Substitutions in a minibinder against a Parabacteroides DUF5640 protein

The binder covers a stretch of beta strands and adjoining loops on a DUF5640 domain-containing protein from Parabacteroides, a surface rich in aromatic and acidic side chains. It is a 76-residue minibinder that meets this surface with two helices. All structures and effects on binding here are computed from a model's assessment of the interface, and none is measured.

Target sequence: MNFNNNMKQVLHILLTLLLLFTFSCNDDNVNNDNNSILIGSWGEQFPADEFFELTFYNDDTGVMTVYYNEGKKKSPDPFTYSFDKNTMRLVIVFDSDPEPPIVYDVKVSEGWLKLDCISGDFEDFSMYKIK

Starting binder sequence: SLAEIKRVEKEIEEDKEEKADINRSATAKIEEAEASGKKSEEDIELRKEFKRKLLHIAARKIERKQRRLAKLKAAL

Predicted complex (target, then binder):
Amino acid sequence: MNFNNNMKQVLHILLTLLLLFTFSCNDDNVNNDNNSILIGSWGEQFPADEFFELTFYNDDTGVMTVYYNEGKKKSPDPFTYSFDKNTMRLVIVFDSDPEPPIVYDVKVSEGWLKLDCISGDFEDFSMYKIK
Amino acid sequence: SLAEIKRVEKEIEEDKEEKADINRSATAKIEEAEASGKKSEEDIELRKEFKRKLLHIAARKIERKQRRLAKLKAAL
Repeated sequence: MNFNNNMKQVLHILLTLLLLFTFSCNDDNVNNDNNSILIGSWGEQFPADEFFELTFYNDDTGVMTVYYNEGKKKSPDPFTYSFDKNTMRLVIVFDSDPEPPIVYDVKVSEGWLKLDCISGDFEDFSMYKIK
Repeated sequence: SLAEIKRVEKEIEEDKEEKADINRSATAKIEEAEASGKKSEEDIELRKEFKRKLLHIAARKIERKQRRLAKLKAAL
């Protein structure tokens, strides 16, 4: 038995144990990461200062706002929401009255958000990040 | 309760007036664009589609409250 072969075996065992320790320390803050791609304000702007705005807060609430009359008037409609980043599904329930919820398929890329309504018979949105 | 029914009825009337105001504002913008002669046909069609979308959102807000009202009345 060669002394160098035994030392190599011991080093491999120690490295393997080190890797096992590093793997067991994976801890993510899943709730903040789950909604993070939606948090903020999104707009579908039109040339006449009329636009839709969706704002998602980090407390599972949001607001849909229609701006009209050159932005001088607004029609806010507050909601609660639930988002699942694994399925990319968004559920919106408006505060004004519980209804069958509005369910969206979500597509997001840097600065862009696409919402396709799959249940609840509502509008689709293709929006850019405002803030 | 009758008080809740009257409150929701008032909210529906306010939302209907808001929708009418949105309609007047969006229609005026389309008419201004058409009269100017400075907007392409594509731009005018985009404004019309945007008006449709605004009014649909406003209509769905009214419809939600109308369904709530119907439930409140049925519980009497």

Each candidate is built on, and compared with, the best design so far, called the template. Substituted residues always belong to the binder, and the residues they touch belong to the target.

Candidate 1 changes Ser25 to Tyr in the first helix and Arg68 to His in the second. Ser25 hydrogen-bonds to Glu50 and the Asn69 backbone, while Arg68 rests against Asp97. Introduced into this binder, the pair is predicted to be neutral for binding. Tyr25 leans on Asn69, perhaps offsetting the lost hydrogen bonds, and His68 only grazes Ser96 and Asp97.

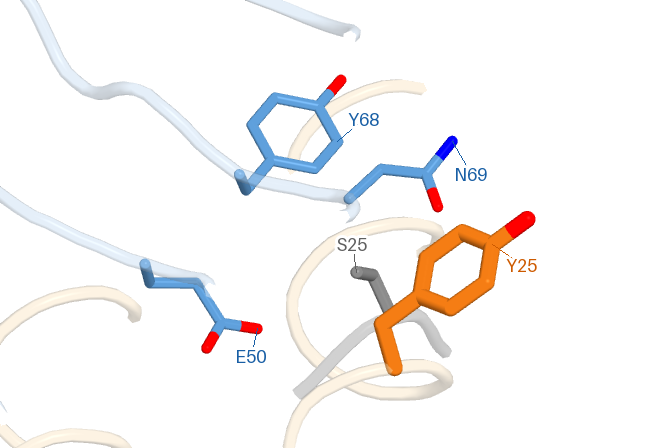
Ser25 to Tyr, with the old side chain gray, the new one orange, and target Glu50, Tyr68 and Asn69 blue. Only one of the repeated predictions is pictured each time, with dashes for its possible hydrogen bonds; the description keeps to bonds found in a majority of the models.

Candidate 2 changes Glu18 to His and Asp21 to Gln in the first helix. Glu18 hydrogen-bonds to Ser75, and Asp21 touches Tyr68 and forms a salt bridge with Lys73. Binding-wise, the variant is modelled as unchanged. His18 lies against Val66 and Tyr68, and Gln21 keeps Tyr68, so new packing may balance the lost polar contacts.

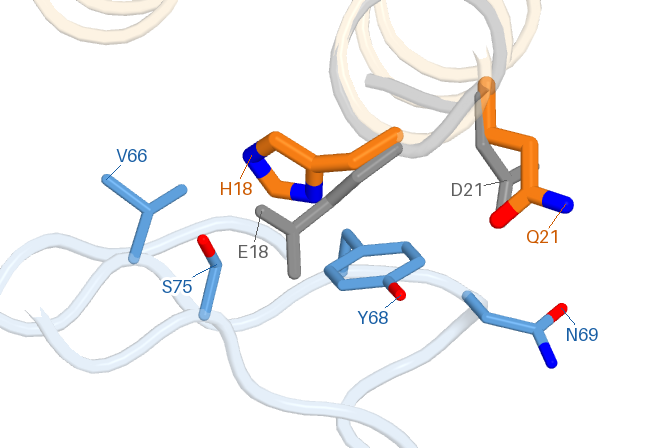
Glu18 to His and Asp21 to Gln, with target Val66, Tyr68 and Ser75.

Candidate 3 combines Glu18 to Phe with Arg47 to Val and Arg60 to Lys in the second helix. Glu18 bonds to Ser75, Arg47 brushes Pro47 and Ala48, and Arg60 pairs with Asp121, touches Phe122 and bonds to the Gly120 and Asp121 backbone. Introducing all three is expected to raise binding, and this becomes the template. Phe18 spreads over Val66, Tyr68 and Ser75, Val47 meets Pro47, and Lys60 keeps the salt bridge and the Phe122 contact. Added nonpolar contact could help, but the candidate isolates none of the three.

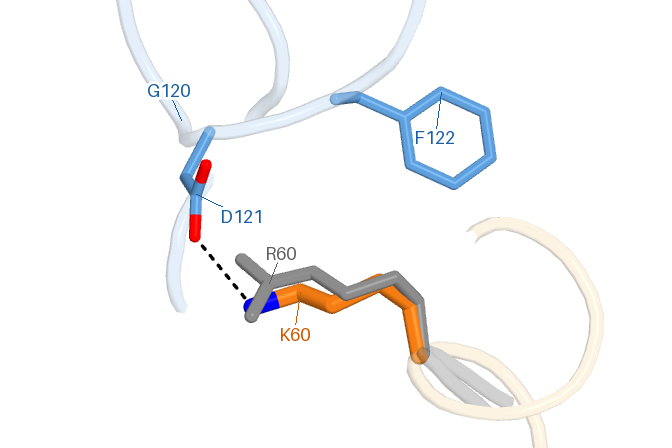
Arg60 to Lys, with target Gly120, Asp121 and Phe122.

Candidate 4 returns Val47 to Arg, where the valine sits against Pro47. Following this substitution, the binder is predicted to bind as strongly as before. Arginine also reaches Pro47, probably through its aliphatic stem, which suggests that valine is not behind the preceding gain. The template keeps Val47, since neutral substitutions are not carried forward.

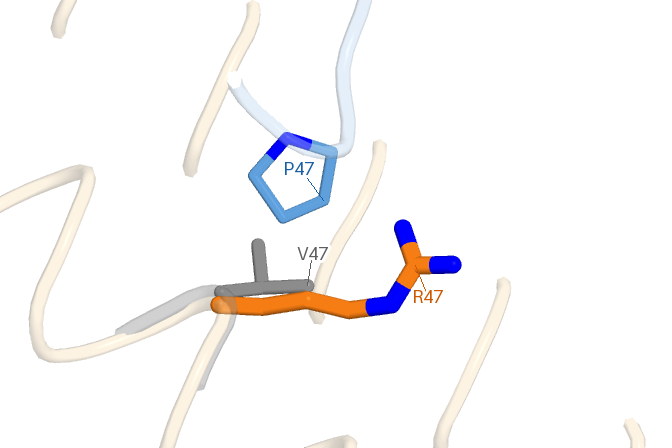
Val47 to Arg, with target Pro47.

Candidate 5 changes Leu54 to Ala, midway along the second helix, where leucine touches Phe46, Glu50 and Val66. The computed effect is a rise in affinity, and Ala54 joins the template. Alanine contacts Phe52, while binder Leu46 and Glu49 gain contact with target Phe46, and binder Phe50 with target Glu50. A smaller side chain plausibly lets the helix settle better onto the aromatic strands.

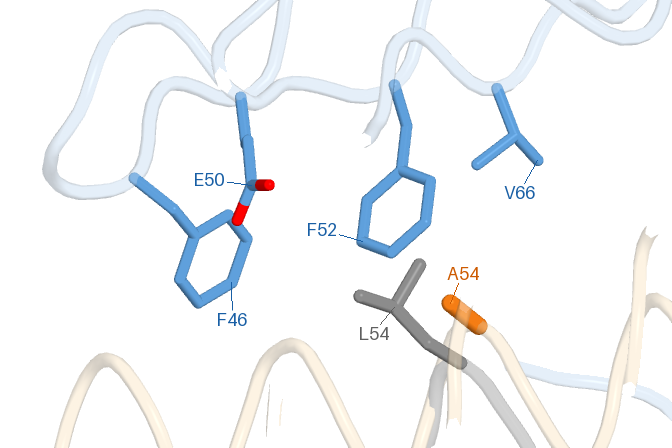
Leu54 to Ala, with target Phe46, Glu50, Phe52 and Val66.

Candidate 6 changes Phe50 to His, Arg64 to Leu and Lys71 to Glu along the second helix. Phe50 nestles among Phe46, Glu50, Phe51, Phe52, Val66 and Tyr68, while Arg64 and Lys71 form salt bridges with Asp77 and Asp97, respectively. According to the prediction, this variant binds far worse than the template. The binder shifts, leaving His50 against Pro47 and both Leu64 and Glu71 beside Asp97. Lost aromatic packing, lost salt bridges and repulsion between acids may all contribute.

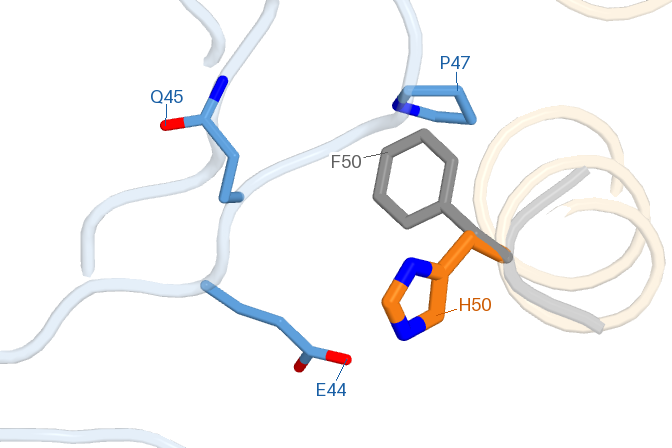
Phe50 to His, with target Glu44, Gln45 and Pro47.

Candidate 7 changes Glu41 to Gln, Val47 to Arg and Lys53 to Arg. Glu41 has no stable target partner, and Val47 touches Pro47. Lys53 pairs with Glu44, bonds to the Asp124 backbone and lies along Phe52, Glu123 and Phe125. In this binder, the set is a neutral change for predicted binding. Gln41 stays free and Arg47 keeps Pro47. Arg53 adds a salt bridge to Glu123 but gives up Phe125, possibly an even trade.

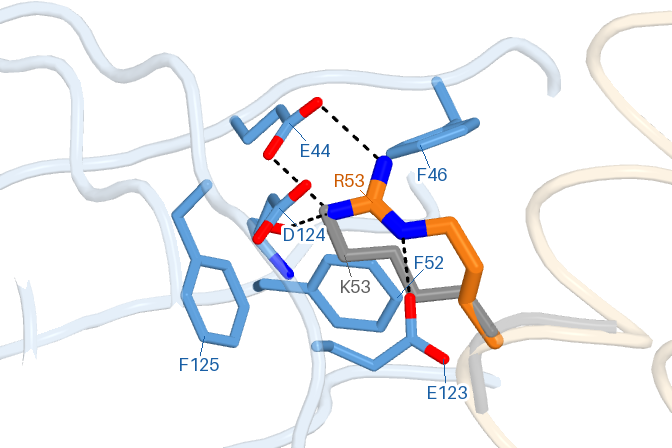
Lys53 to Arg, with target Glu44, Phe52, Glu123 and Phe125.

Candidate 8 pairs Lys29 to Ser with Val47 to Arg. Lys29, in the first helix, forms salt bridges with Glu50 and Glu70, and Val47 touches Pro47. Predicted binding is unchanged. Ser29 only skims Ala48 and Arg47 stays on Pro47, suggesting that those salt bridges add little net stability.

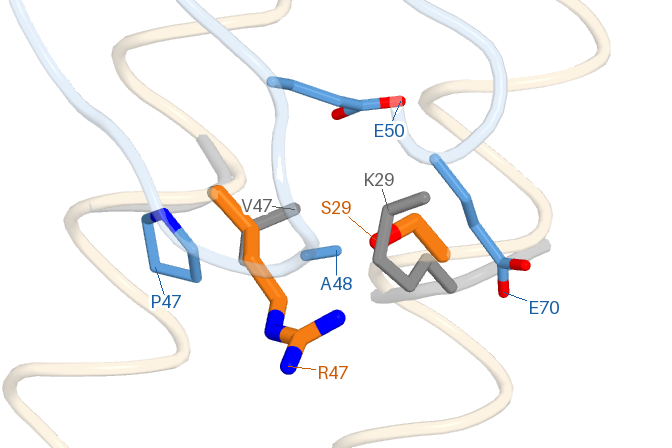
Lys29 to Ser and Val47 to Arg, with target Pro47, Ala48, Glu50 and Glu70.

Candidate 9 changes Arg68 to His and Lys71 to His near the end of the second helix. Arg68 brushes the loop from Asp95 to Asp97, and Lys71 pairs with Asp97. Introducing the histidines is expected to leave binding intact. His68 remains marginal and His71 has no lasting contact, so this outlying salt bridge appears dispensable.

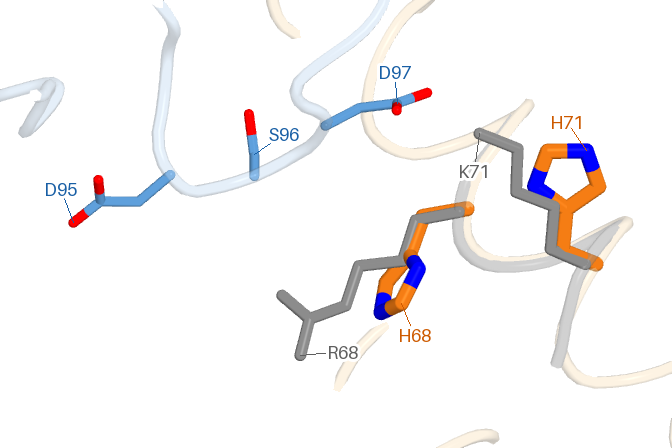
Arg68 to His and Lys71 to His, with target Asp95, Ser96 and Asp97.

Candidate 10 makes Val47 to Arg alone, now with Ala54 present and the valine still against Pro47. Following the substitution, the modelled binder holds the target as strongly as before. Arg47 keeps that contact and binder Asp43 also reaches Pro47. Either side chain seems to cover the proline adequately.

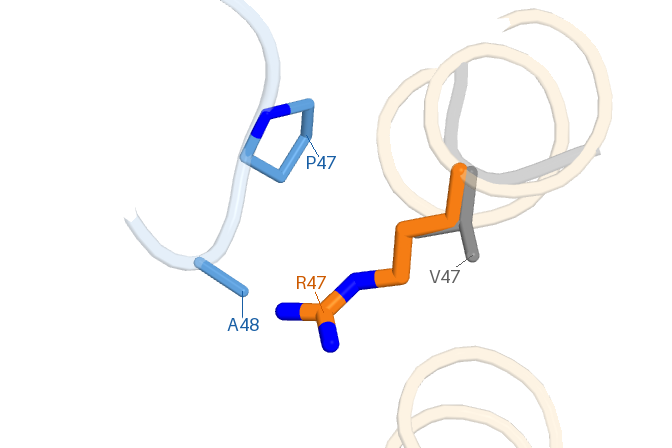
Val47 to Arg, with target Pro47 and Ala48.

Candidate 11 changes Lys61 to Trp in the second helix. The lysine hydrogen-bonds to Ser75 and the Pro76 backbone and lies against Asp77. The effect on this binder is to lower predicted affinity. Trp61 touches Met64, Lys74 and Phe122 instead, and binder Asp21 loses its salt bridge to target Lys73. The bulky ring probably disturbs neighbouring contacts while removing a charge suited to this polar spot.

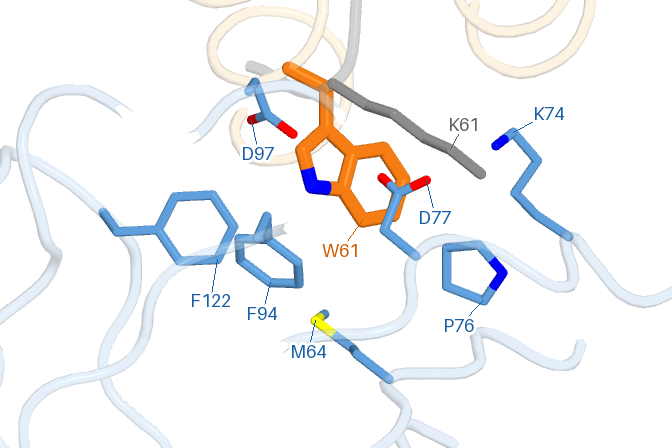
Lys61 to Trp, with target Met64, Lys74, Pro76, Asp77 and Phe122.

Candidate 12 changes Phe50 to Tyr, Ala54 to Ser and Ile57 to Glu on successive helical turns. Phe50 fills the aromatic patch, Ala54 touches Phe52, and Ile57 contacts Phe52, Val66, Phe122, Glu123 and Phe125. According to the prediction, the variant binds far worse than the template. The binder moves, with Tyr50 on Phe46 and Pro47, Ser54 bonded to Glu50, and Glu57 near the like-charged Asp121. An acid at a hydrophobic site bordered by acids is a likely cause, though it is not tested alone.

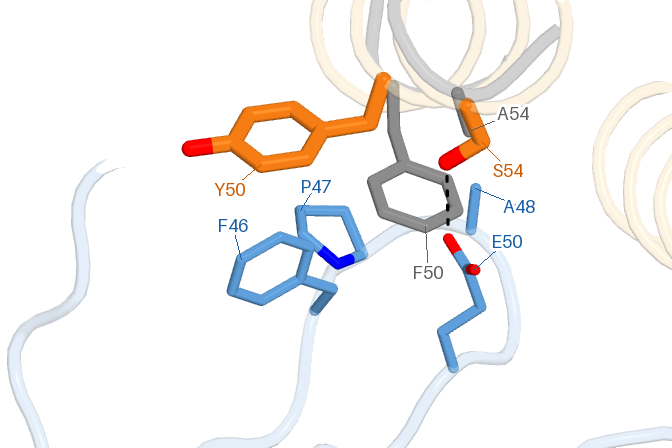
Phe50 to Tyr and Ala54 to Ser, with target Phe46, Pro47 and Glu50.

Candidate 13 combines Lys53 to Arg with Lys60 to Ile. Lys53 pairs with Glu44, while Lys60 pairs with Asp121 and touches Phe122. Introduced together, they are computed to be neutral for binding. Ile60 keeps Phe122 without the salt bridge, and Arg53 bridges both Glu44 and Glu123. New pairings of binder Lys61 and Arg64 with target Asp97 may help compensate.

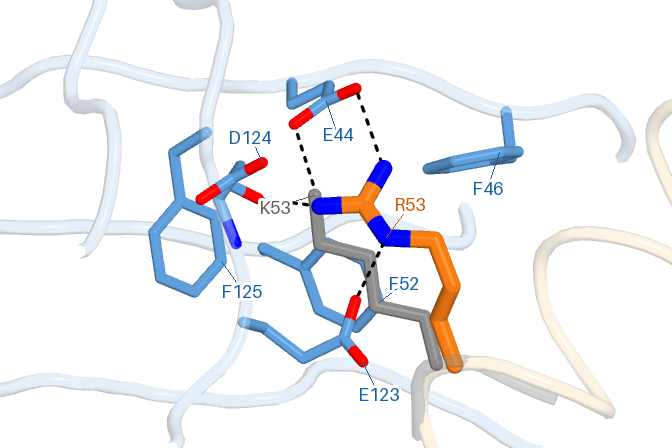
Lys53 to Arg, with target Glu44, Glu123 and Asp124.

Candidate 14 changes Phe18 to Glu and Val47 to Arg, both starting residues. Phe18 covers Val66, Tyr68 and Ser75, and Val47 touches Pro47. Binding-wise, the variant is predicted to be improved, and it becomes the template. Glu18 hydrogen-bonds to Ser75 again, and Arg47 lies on Pro47. Because Val47 to Arg alone is neutral on the same template, the gain probably comes from Glu18, whose hydrogen bond may suit this site better than a ring does.

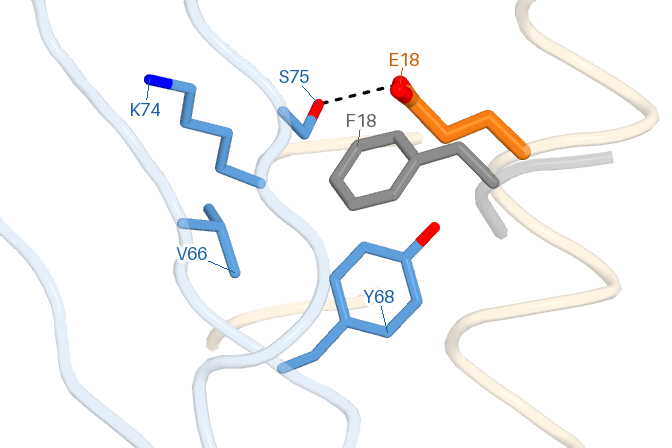
Phe18 to Glu, with target Val66, Tyr68 and Ser75.

Candidate 15 changes His56 to Arg in the second helix, where histidine touches Phe122 and hydrogen-bonds to Glu123. This keeps computed affinity unchanged. Arg56 retains the packing, forms salt bridges with Asp121 and Glu123, and bonds to the Asp121 backbone. The contacts do not explain why these additions bring no benefit.

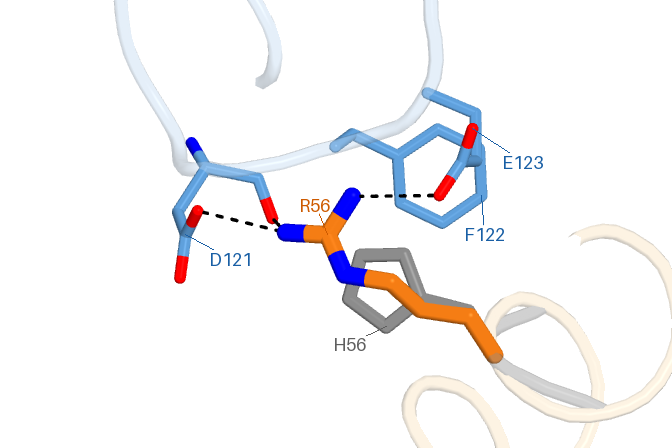
His56 to Arg, with target Asp121, Phe122 and Glu123.

Candidate 16 changes Glu18 to Gln, Lys53 to Arg and Arg68 to Ser. Glu18 bonds to Ser75, Lys53 pairs with Glu44, and Arg68 grazes Ser96 and Asp97. According to the prediction, it binds no differently from the template. Gln18 bonds to Ser75, Tyr68 and the Lys74 backbone, Arg53 adds its Glu123 bridge, and Ser68 stays peripheral. Hydrogen bonding may matter more than charge at binder position 18.

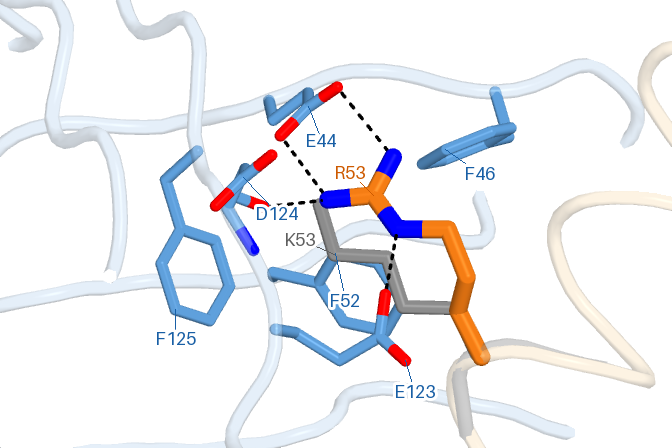
Lys53 to Arg, with target Glu44, Phe52 and Glu123.

Candidate 17 makes Phe50 to Tyr alone, in the patch that includes Phe46, Phe52, Val66 and Tyr68. Introduced into this binder, it is a neutral change for modelled binding. Tyr50 loses Val66 and Tyr68 but keeps its other neighbours and bonds to the Tyr67 backbone. The patch seems to accept a hydroxyl, so tyrosine alone is unlikely to explain candidate 12.

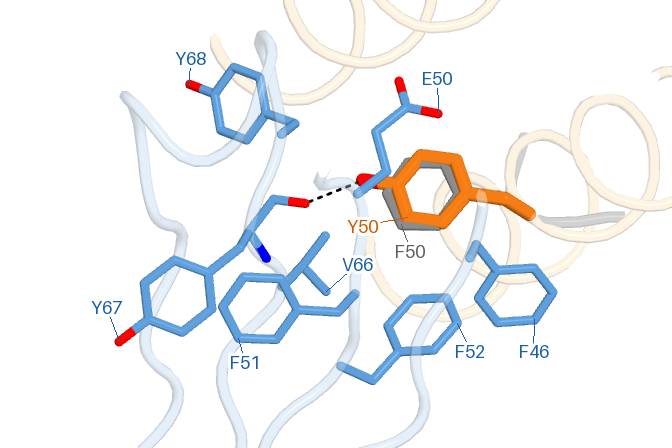
Phe50 to Tyr, with target Phe46, Phe52, Val66, Tyr67 and Tyr68.

Candidate 18 changes Arg47 to His, against Pro47, and Phe50 to His, in the aromatic patch. Predicted binding is impaired. His47 keeps Pro47, while His50 bonds to Glu50 and the Tyr67 backbone but loses Phe51 and Val66. Since binder position 47 tolerates both valine and arginine, the smaller, more polar ring at 50 is the likelier cause, although neither substitution is isolated.

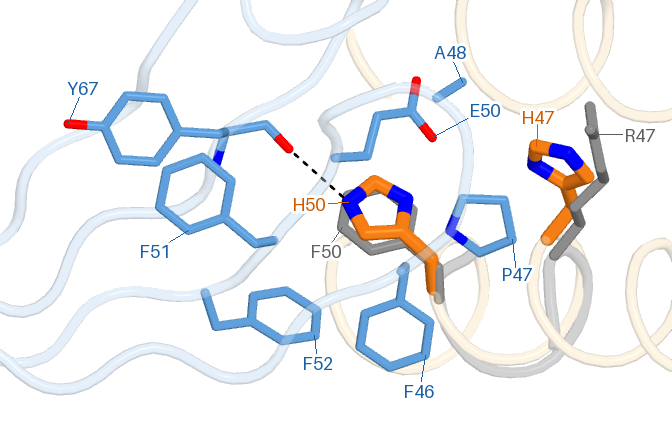
Phe50 to His and Arg47 to His, with target Phe46, Pro47, Glu50 and Tyr67.

Candidate 19 changes Lys29 to Val and Lys53 to Arg. Lys29 touches Ala48 and pairs with Glu70, and Lys53 pairs with Glu44. Following both substitutions, the binder is expected to bind as strongly as before. Val29 scarcely reaches the target and Arg53 again bridges Glu44 and Glu123, consistent with a dispensable charge at 29 and interchangeable basic residues at 53.

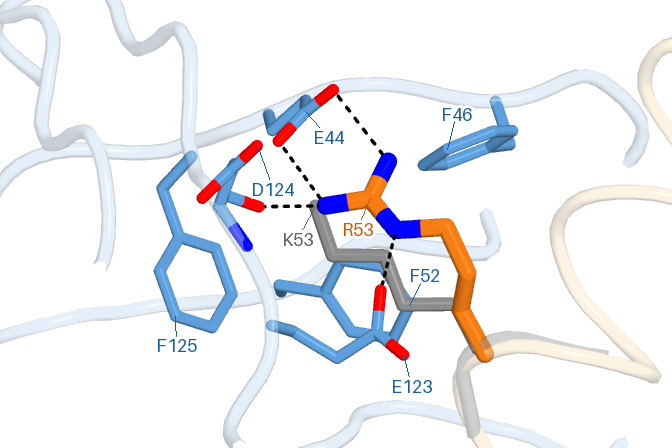
Lys53 to Arg, with target Glu44, Glu123 and Phe125.

The best design overall is candidate 14, with a confidently modelled interface and predicted binding far better than the start. It differs from the start only by Leu54 to Ala and Arg60 to Lys, and only the first of these is tested alone.

Final binder sequence: SLAEIKRVEKEIEEDKEEKADINRSATAKIEEAEASGKKSEEDIELRKEFKRKALHIAAKKIERKQRRLAKLKAAL

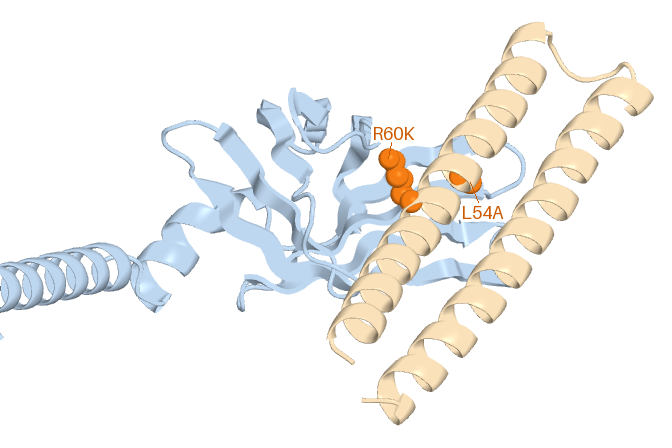
The final complex, with the target pale blue, the binder pale orange, and the side chains that differ from the start as orange spheres.

Against this target, the predictions favor a helix with a closely fitting hydrophobic centre: Phe or Tyr at binder position 50, a small Ala at 54 and Ile at 57, together covering target Phe52 and its neighbours. Around that centre they favor basic side chains facing the target's acids, with Lys or Arg at 53 and Lys at 61. Binder Lys60 and Arg64 fit this pattern, although Ile60 is tolerated alongside Arg53 and Arg64 is never varied alone. On the first helix, they favor Glu or Gln at 18, bonded to target Ser75.

Binder positions 25, 29, 47, 56 and 68 appear more forgiving, and extra salt bridges do not reliably raise predicted affinity. The predictions argue against the bulk of Leu at 54 or Trp at 61 and, on the evidence of combined substitutions, against His at 50 or acids at 57 and 71, where they approach target Asp121 and Asp97.